# Antibody Fv variants against a Brachyspira lipoprotein

The target was a periplasmic or secreted lipoprotein from Brachyspira.

Target sequence: MKATYIITLLKKDGWFQVAQKGSHKQFKHNTKKGRVTVPYHSNIDLSIAVIKSIEKQAKIKILNK

Starting Fv, numbered sequentially along each chain: VH: QVQLVQSGAEVKKPGASVKVSCKASGYTFTNSTTNWMRQAPGQGLEWMGWISHSSGRPTYADKFQGRVTFTLDTSISTAYMELSRLRSDDTAVYYCAREPVKNIDSFEVKWGQGTLVTVSS VL: DVVMTQSPLSLPVTLGQPASISCRSSQSLLQNKDNSLLHWYLQKPGQSPQLLIYLASKRAWGVPDRFSGSGSGTDFTLKISRVEAEDVGVYYCMQDFTDHTTFGQGTKLEIK

Structure prediction before any mutation:
């Protein structure tokens, strides 16, 4: 799954970018606590482990189980 | 079943503003987005942006940035689009569409019936 | 923004014959090995757009199986195996891969 679409899903849930450190974009939410970090490589799929970490941080469902 | 009901047609003069409502009838105003589109007479669909229901944070298409405002009233399950400084070329049917925030293997969408906004002197 | 280019823009067809509509994106819409974020809508005269195909090839609920979608990445095709009178309207491709949704220009299908 491409980072571009993960970021689209995060923005649909109301997350917004607050920083970028190298290839890593960081997101915050007005009412959800913490940060979500997305490795941005538009041509490379994110690993399942990274996607599950994003799901946990963002408290959203991305993968079908 | 969720249905989206939009406010009625409006006639406006150039320079005025218009506010279109989009109410979800039924129950759930869940974790979703409301998208706004328009369609000028005889023209194609044009995306104006969306608003996230979970945060109230909008994303606007570049063309409309600075002229359009999306808001929500969650207590009545209603999304709003306000377009300011109207011109005659803003004459269009305006649509809302609700999309639940879902996983990567699905795509669900419900559209409102459309709202005709006519801008004439 | 991702540019979506449809062809043809006008499609007169004989009732009962097949129809084919092309959509090309200015960048890849491929989210993973199997799915592209490309969707097809039909807007019948006087109606709101209705979803036909999602994720390039999946039929929306209630859509007849004479409609099929194919393609991946940047090149996509919508096919109607046998055109019926109720298929008249304007067909749009749409991408939501990026955070700025874009539509193709539309293809007007008419019975000749």
């Amino acid at each position: 799954m491409k980072a571009t679409y993960i970021i689209t899903l995060l923005k649909k849930d109301g997350w917004f970018q607050v920083a970028q450190k190298g290839s890593h974009k960081q997101f915050k939410h007005n009412t959800k606590k913490g940060r979500v970090t997305v490795p941005y490589h538009s041509n490379i799929d994110l690993s399942i482990a990274v996607i599950k970490s994003i799901e946990k941080q963002a408290k959203i469902k991305i993968l079908n189980k | 079943q969720v249905q989206l009901v939009q406010s009625g047609a409006e006639v406006k003069k150039p320079g005025a503003s218009v506010k279109v409502s989009c109410k979800a009838s039924g129950y759930t105003f869940t974790n979703s987005t409301t998208n706004w589109m328009r369609q000028a007479p005889g023209q194609g669909l044009e995306w104006m942006g969306w608003i996230s229901h979970s945060s109230g944070r909008p994303t606007y298409a570049d063309k409309f940035q600075g002229r359009v405002t999306f808001t929500l009233d969650t207590s009545i399950s209603t999304a709003y689009m306000e377009l300011s400084r109207l011109r005659s070329d803003d004459t269009a049917v305006y649509y809302c569409a609700r999309e639940p925030v879902k996983n990567i293997d699905s795509f669900e969408v419900k559209w409102g019936q459309g709202t005709l906004v006519t801008v004439s002197s | 923004d991702v540019v979506m280019t449809q062809s043809p823009l006008s499609l007169p067809v004989t009732l009962g014959q097949p129809a084919s509509i092309s959509c090309r994106s200015s960048q890849s819409l491929l989210q993973n090995k199997d799915n592209s974020l490309l969707h097809w809508y039909l807007q019948k005269p006087g109606q709101s757009p209705q979803l036909l195909i999602y994720l390039a090839s999946k039929r929306a609920w209630g859509v007849p199986d004479r409609f099929s979608g194919s393609g991946s990445g940047t090149d996509f095709t919508l096919k109607i195996s046998r055109v019926e009178a109720e298929d008249v309207g304007v067909y749009y491709c749409m991408q939501d891969f990026t955070d700025h949704t874009t539509f193709g220009q539309g293809t007007k299908l008419e019975i000749k």

Nothing was measured: all structures and effects on binding were computed predictions.

## 1. VH p.Asn31Tyr

In the starting design, the first template, VH Asn31 of CDR-H1 hydrogen-bonded to target Asp13. For p.Asn31Tyr, predicted binding was steady, and the template was kept. Tyrosine made no consistent contact, suggesting that the hydrogen bond was dispensable.

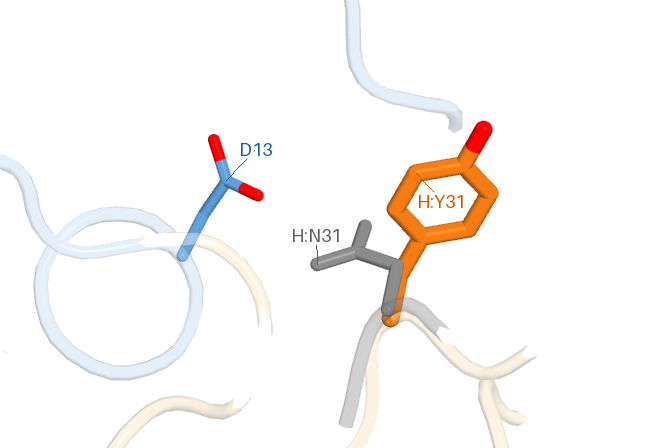
VH p.Asn31Tyr near target Asp13, with the old side chain gray, the new one orange and target residues blue. The close-ups each come from a single predicted structure, whose polar contacts are dashed; only those that persist from model to model count as bonds in the text.

## 2. VL p.Thr98Asn

VL Thr98 in CDR-L3 grazed target Thr4 and Thr8. The p.Thr98Asn variant's predicted binding was weaker than the template's. It could not be placed reliably on the target, and such light contacts did not explain the loss.

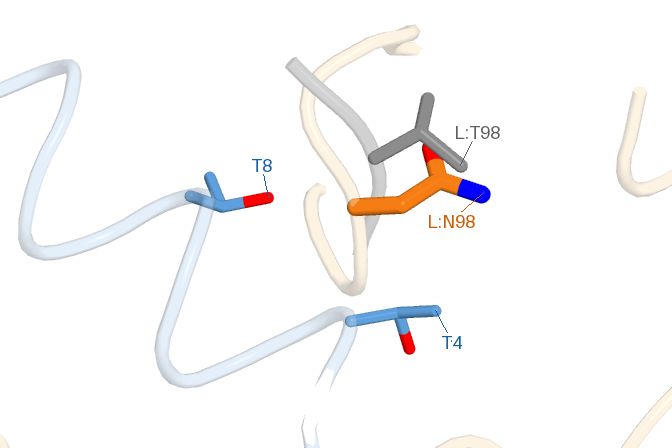
VL p.Thr98Asn beside target Thr4 and Thr8.

## 3. VL p.Phe97Leu

Neighboring VL Phe97 lay against target Lys2, Thr4 and Tyr5, its backbone hydrogen-bonded to Thr8. Here p.Phe97Leu lowered predicted binding. The new arrangement was uncertain, but leucine probably could not cover as much surface as the flat aromatic ring.

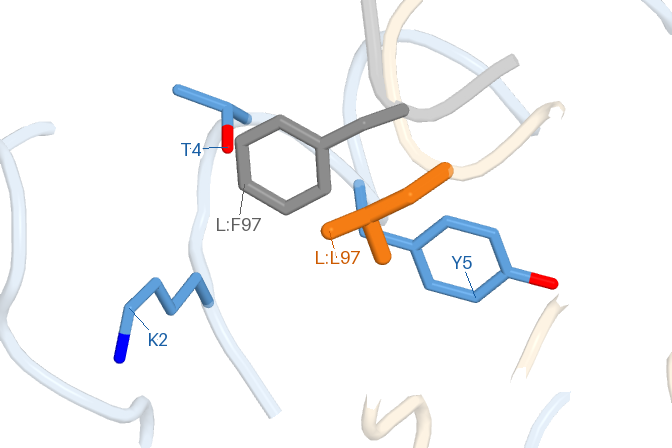
VL p.Phe97Leu with target Lys2, Thr4 and Tyr5.

## 4. VH p.Thr33Gly

VH Thr33 in CDR-H1 rested against Lys12 on a target helix. For p.Thr33Gly, computed binding was far lower. No dependable complex emerged. Removing the side chain may have left a gap beside the lysine and loosened the loop.

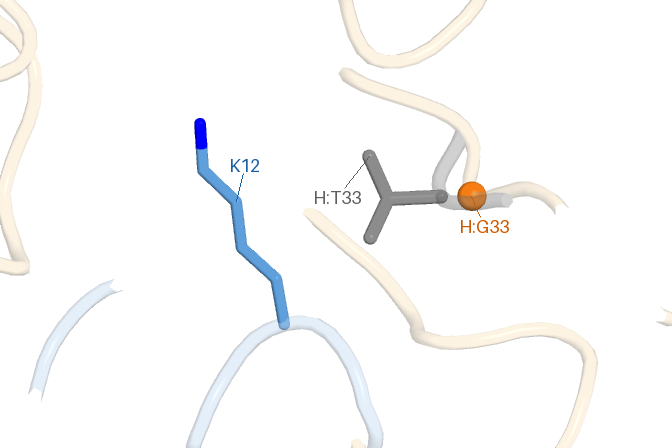
VH p.Thr33Gly, overlaid on the template's pose, near target Lys12.

## 5. VH p.Thr33Ser

Serine replaced the same VH threonine beside target Lys12. This variant's modelled binding was far weaker than the template's, and its placement was unresolved. Serine retains threonine's hydroxyl but lacks its methyl group, so the branched shape probably mattered.

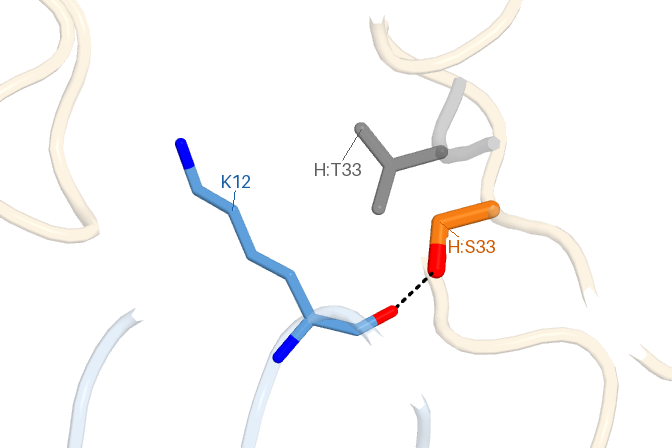
VH p.Thr33Ser beside target Lys12.

## 6. VL p.Leu30Pro

VL Leu30 in CDR-L1 only brushed target Lys2. Here p.Leu30Pro sharply lowered predicted binding, leaving no trustworthy structure of the complex. Proline restricts the backbone and lacks an amide hydrogen, so it may have distorted the loop that presented VL Gln31 to the target.

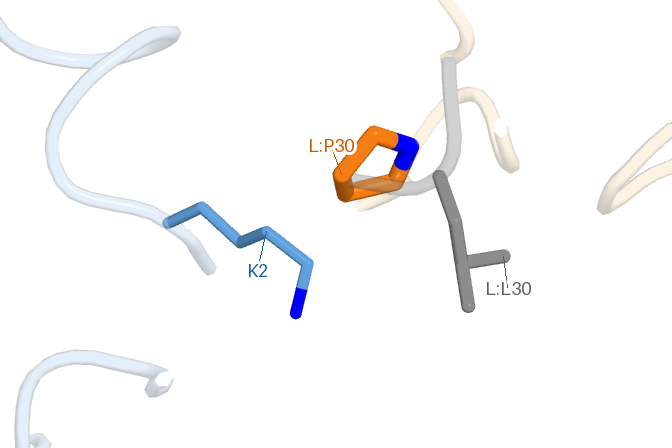
VL p.Leu30Pro near target Lys2.

## 7. VH p.Ser55Arg

VH Ser55 in CDR-H2 sat against Gly14 in a target loop. For p.Ser55Arg, expected binding was much lower. Arginine's contacts could not be established, but it was plausibly too bulky for so close an approach to the target's backbone.

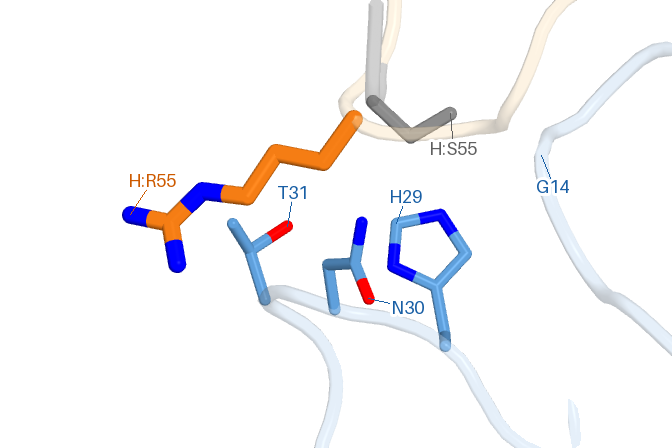
VH p.Ser55Arg, overlaid on the template's pose, with target Gly14, His29, Asn30 and Thr31.

## 8. VH p.Val101Ile

VH Val101 in CDR-H3 touched target Lys12. The p.Val101Ile variant was predicted to bind more strongly than the template and replaced it. Isoleucine reached both Lys12 and Asp13, while VH Ser52 gained a hydrogen bond to the backbone of target Asp13 and VH Ser54 one to its side chain. The extra carbon probably filled spare room and helped seat CDR-H2.

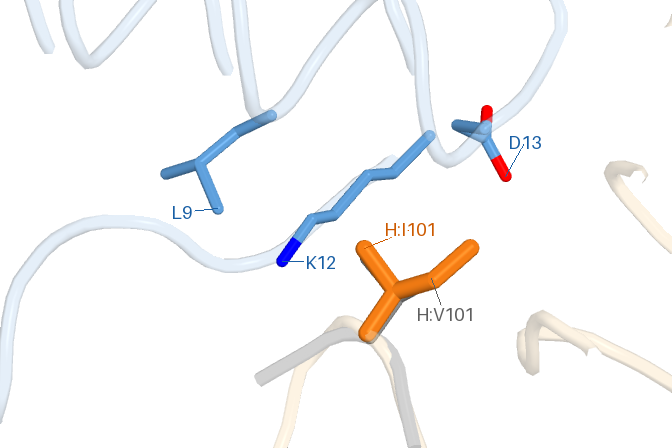
VH p.Val101Ile with target Leu9, Lys12 and Asp13.

## 9. VH p.Trp50Gln and VH p.Ser55Ile

In CDR-H2, VH Trp50 covered target Lys11 and Lys12, and VH Ser55 met target Gly14. Here p.Trp50Gln with p.Ser55Ile greatly lowered computed binding. The Fv had no well-defined position. Lost aromatic packing or crowding at the glycine could have been responsible, but their effects were not separable.

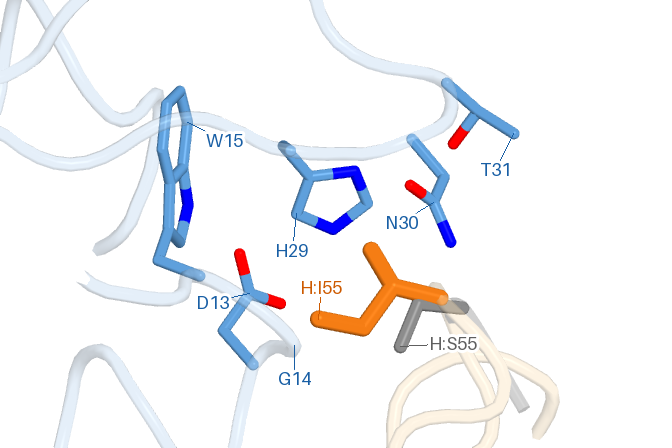
VH p.Ser55Ile, overlaid on the template's pose, with target Asp13 to Trp15 and His29 to Thr31.

## 10. VH p.Lys102Arg and VH p.Asn103Arg

In the template's CDR-H3, VH Lys102 skimmed target Lys61, and VH Asn103 had no consistent partner. For p.Lys102Arg with p.Asn103Arg, predicted binding was higher, and both were carried forward. VH Arg102 lay against target Lys61 and Ile62 and hydrogen-bonded to the Leu63 backbone, whereas VH Arg103 approached the similarly charged target Lys12. The added loop contacts may have outweighed that repulsion, although neither substitution was tested alone.

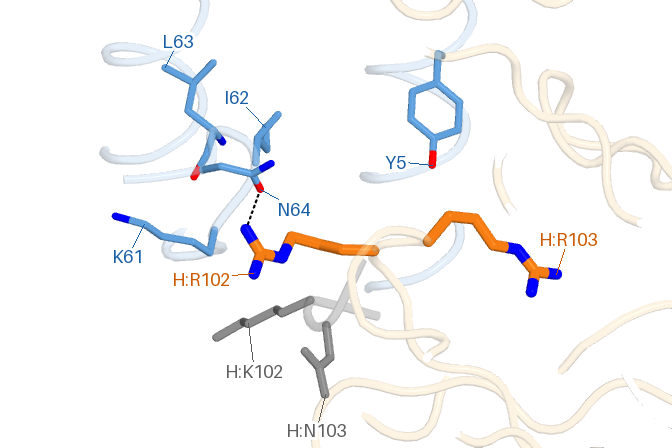
VH p.Lys102Arg and p.Asn103Arg, with the old binder overlaid on the new pose, near target Tyr5 and Lys61 to Asn64.

## 11. VH p.Trp50Asp

Aspartate replaced VH Trp50, which lay across target Lys11 and Lys12. This variant's modelled binding was far weaker than the template's, with no reliable geometry. An acid might seem suited to two lysines, but their long hydrocarbon stems probably needed the broad ring to pack against.

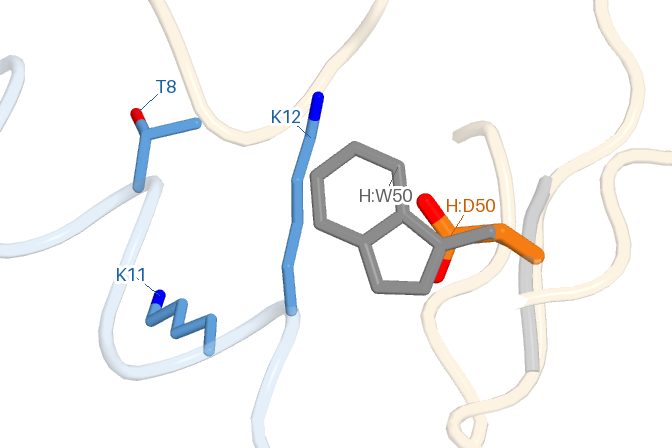
VH p.Trp50Asp, overlaid on the template's pose, with target Thr8, Lys11 and Lys12.

## 12. VH p.Thr33Gln

VH Thr33 still abutted target Lys12. Here p.Thr33Gln steeply lowered predicted binding. The contacts were unresolved, but a longer, flexible polar side chain seemed a poor substitute for threonine's compact shape.

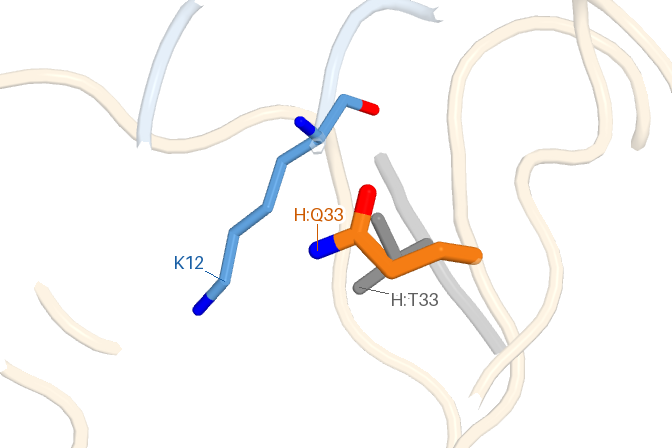
VH p.Thr33Gln beside target Lys12.

## 13. VH p.Ile104Asn

VH Ile104 in CDR-H3 had initially contacted target Met1, Tyr5 and Ile62, but now only grazed Asn64. For p.Ile104Asn, computed binding was about level, and the template stood. Asparagine touched Asn64 just as lightly, probably explaining the tolerance. Elsewhere, the backbone hydrogen bond between VL Gln31 and target Lys2 disappeared without evident cost.

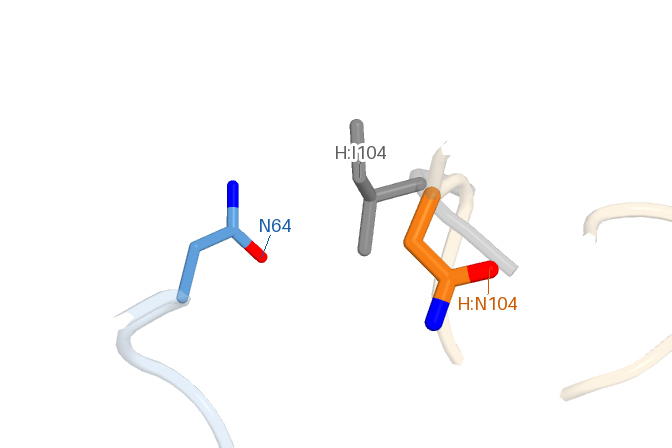
VH p.Ile104Asn near target Asn64.

## 14. VH p.Thr33Glu

Glutamate replaced VH Thr33 next to target Lys12. This variant's expected binding was much weaker than the template's, and its orientation remained uncertain. Opposite charge apparently could not compensate for altered shape, consistent with the glycine, serine and glutamine results.

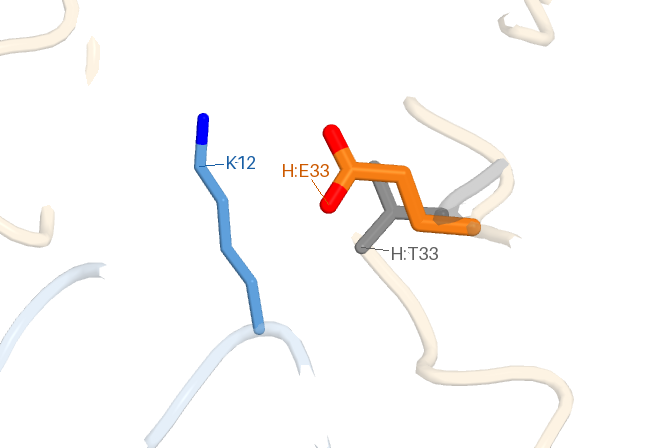
VH p.Thr33Glu, overlaid on the template's pose, near target Lys12.

## 15. VH p.Ser52Thr

VH Ser52 in CDR-H2 hydrogen-bonded to the backbone of target Lys12, Asp13 and Gly14. Here p.Ser52Thr lowered predicted binding. Threonine kept only the bond to Lys12 and pressed against Gly14, suggesting that its methyl group displaced the hydroxyl from its best position.

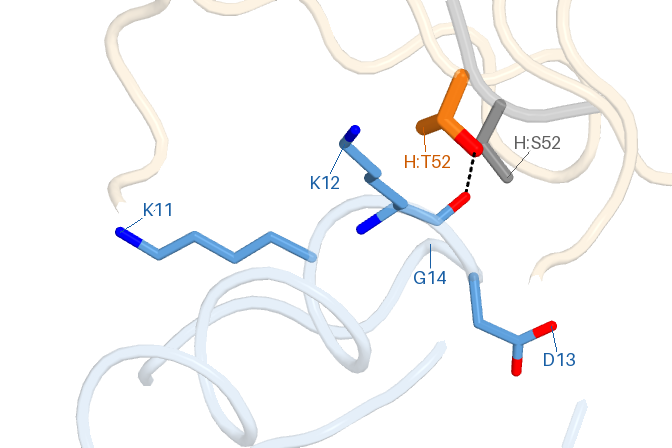
VH p.Ser52Thr with target Lys11 to Gly14.

## 16. VH p.Arg57Tyr

VH Arg57 in CDR-H2 leaned on target Gly14 and the strand residue Phe16. For p.Arg57Tyr, modelled binding was higher, and this variant became the template. Tyrosine kept the same partners, although VL Gln31 lost its backbone bond to target Lys2. The contacts alone did not explain the gain; a rigid, neutral ring may have suited Phe16 better.

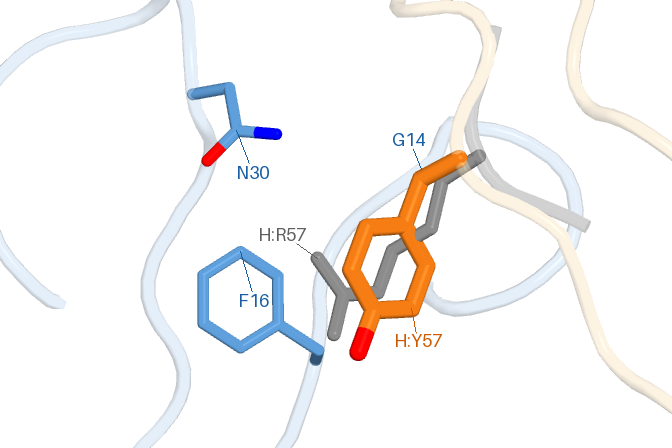
VH p.Arg57Tyr with target Gly14, Phe16 and Asn30.

## 17. VL p.Leu37Asn and VL p.Thr98Ser

VL Leu37 in CDR-L1 rested on target Tyr5, and the backbone of VL Thr98 now hydrogen-bonded to target Thr8. With p.Leu37Asn and p.Thr98Ser, predicted binding was far weaker than the template's. VL Asn37 still touched Tyr5 and added a hydrogen bond to it, while VL Ser98 scarcely reached Thr8.

Elsewhere, VH Glu99 gained a salt bridge to target Lys12, and VH Ser54 stopped packing against target Asp13. VH Arg102 left target Lys61, hydrogen-bonded to Tyr5 and neared the positive Lys12. The new polar contacts perhaps failed to repay lost nonpolar packing, but neither substitution could be singled out.

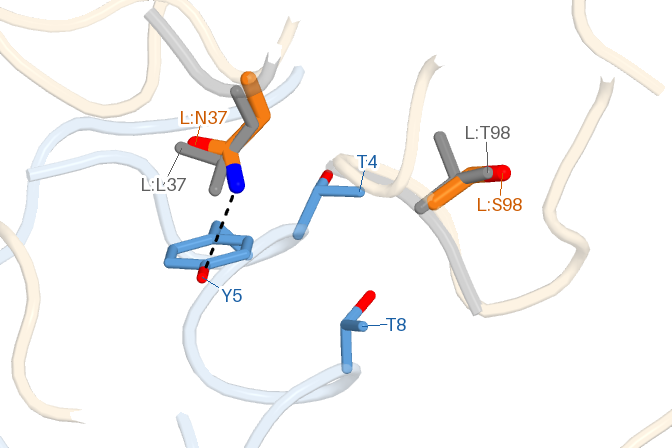
VL p.Leu37Asn and p.Thr98Ser with target Thr4, Tyr5 and Thr8.

## The resulting design and the target's preferences

Variant 16 was the best overall, with far stronger predicted binding than the start. It carried p.Arg57Tyr, p.Val101Ile, p.Lys102Arg and p.Asn103Arg, all in VH.

Final Fv: VH: QVQLVQSGAEVKKPGASVKVSCKASGYTFTNSTTNWMRQAPGQGLEWMGWISHSSGYPTYADKFQGRVTFTLDTSISTAYMELSRLRSDDTAVYYCAREPIRRIDSFEVKWGQGTLVTVSS VL: DVVMTQSPLSLPVTLGQPASISCRSSQSLLQNKDNSLLHWYLQKPGQSPQLLIYLASKRAWGVPDRFSGSGSGTDFTLKISRVEAEDVGVYYCMQDFTDHTTFGQGTKLEIK

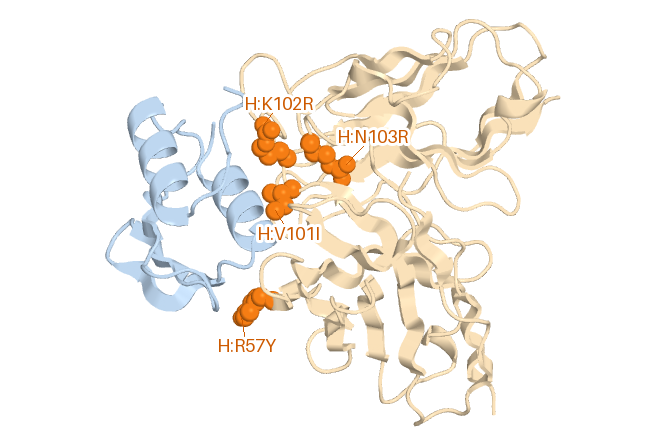
The final complex, with the target pale blue, the binder pale orange and side chains differing from the start as orange spheres.

The predictions favored close packing around target Lys11 and Lys12: a broad ring at VH Trp50, a compact branched side chain at VH Thr33 and a larger aliphatic one at VH Ile101. Salt bridges came from VL Asp96 and Asp99, which were never varied.

Along target Lys12 to Gly14, they favored a small hydroxyl side chain at VH Ser52, accompanied by VH Ser54, with aromatic VH Tyr57 reaching target Phe16. Aromatic VL Phe97 and nonpolar VL Leu37 covered target Tyr5. The arginines at VH 102 and 103 were favored as a pair, with Arg102 meeting target Lys61 and Ile62 and, in the final complex, hydrogen-bonding to Asn64.

VH positions 31 and 104 each tolerated the substitution tried. The predictions argued against bulk at VH 52 or 55, proline at VL 30, asparagine at VL 98, and trading a well-fitted side chain for an acid merely because a target lysine lay nearby.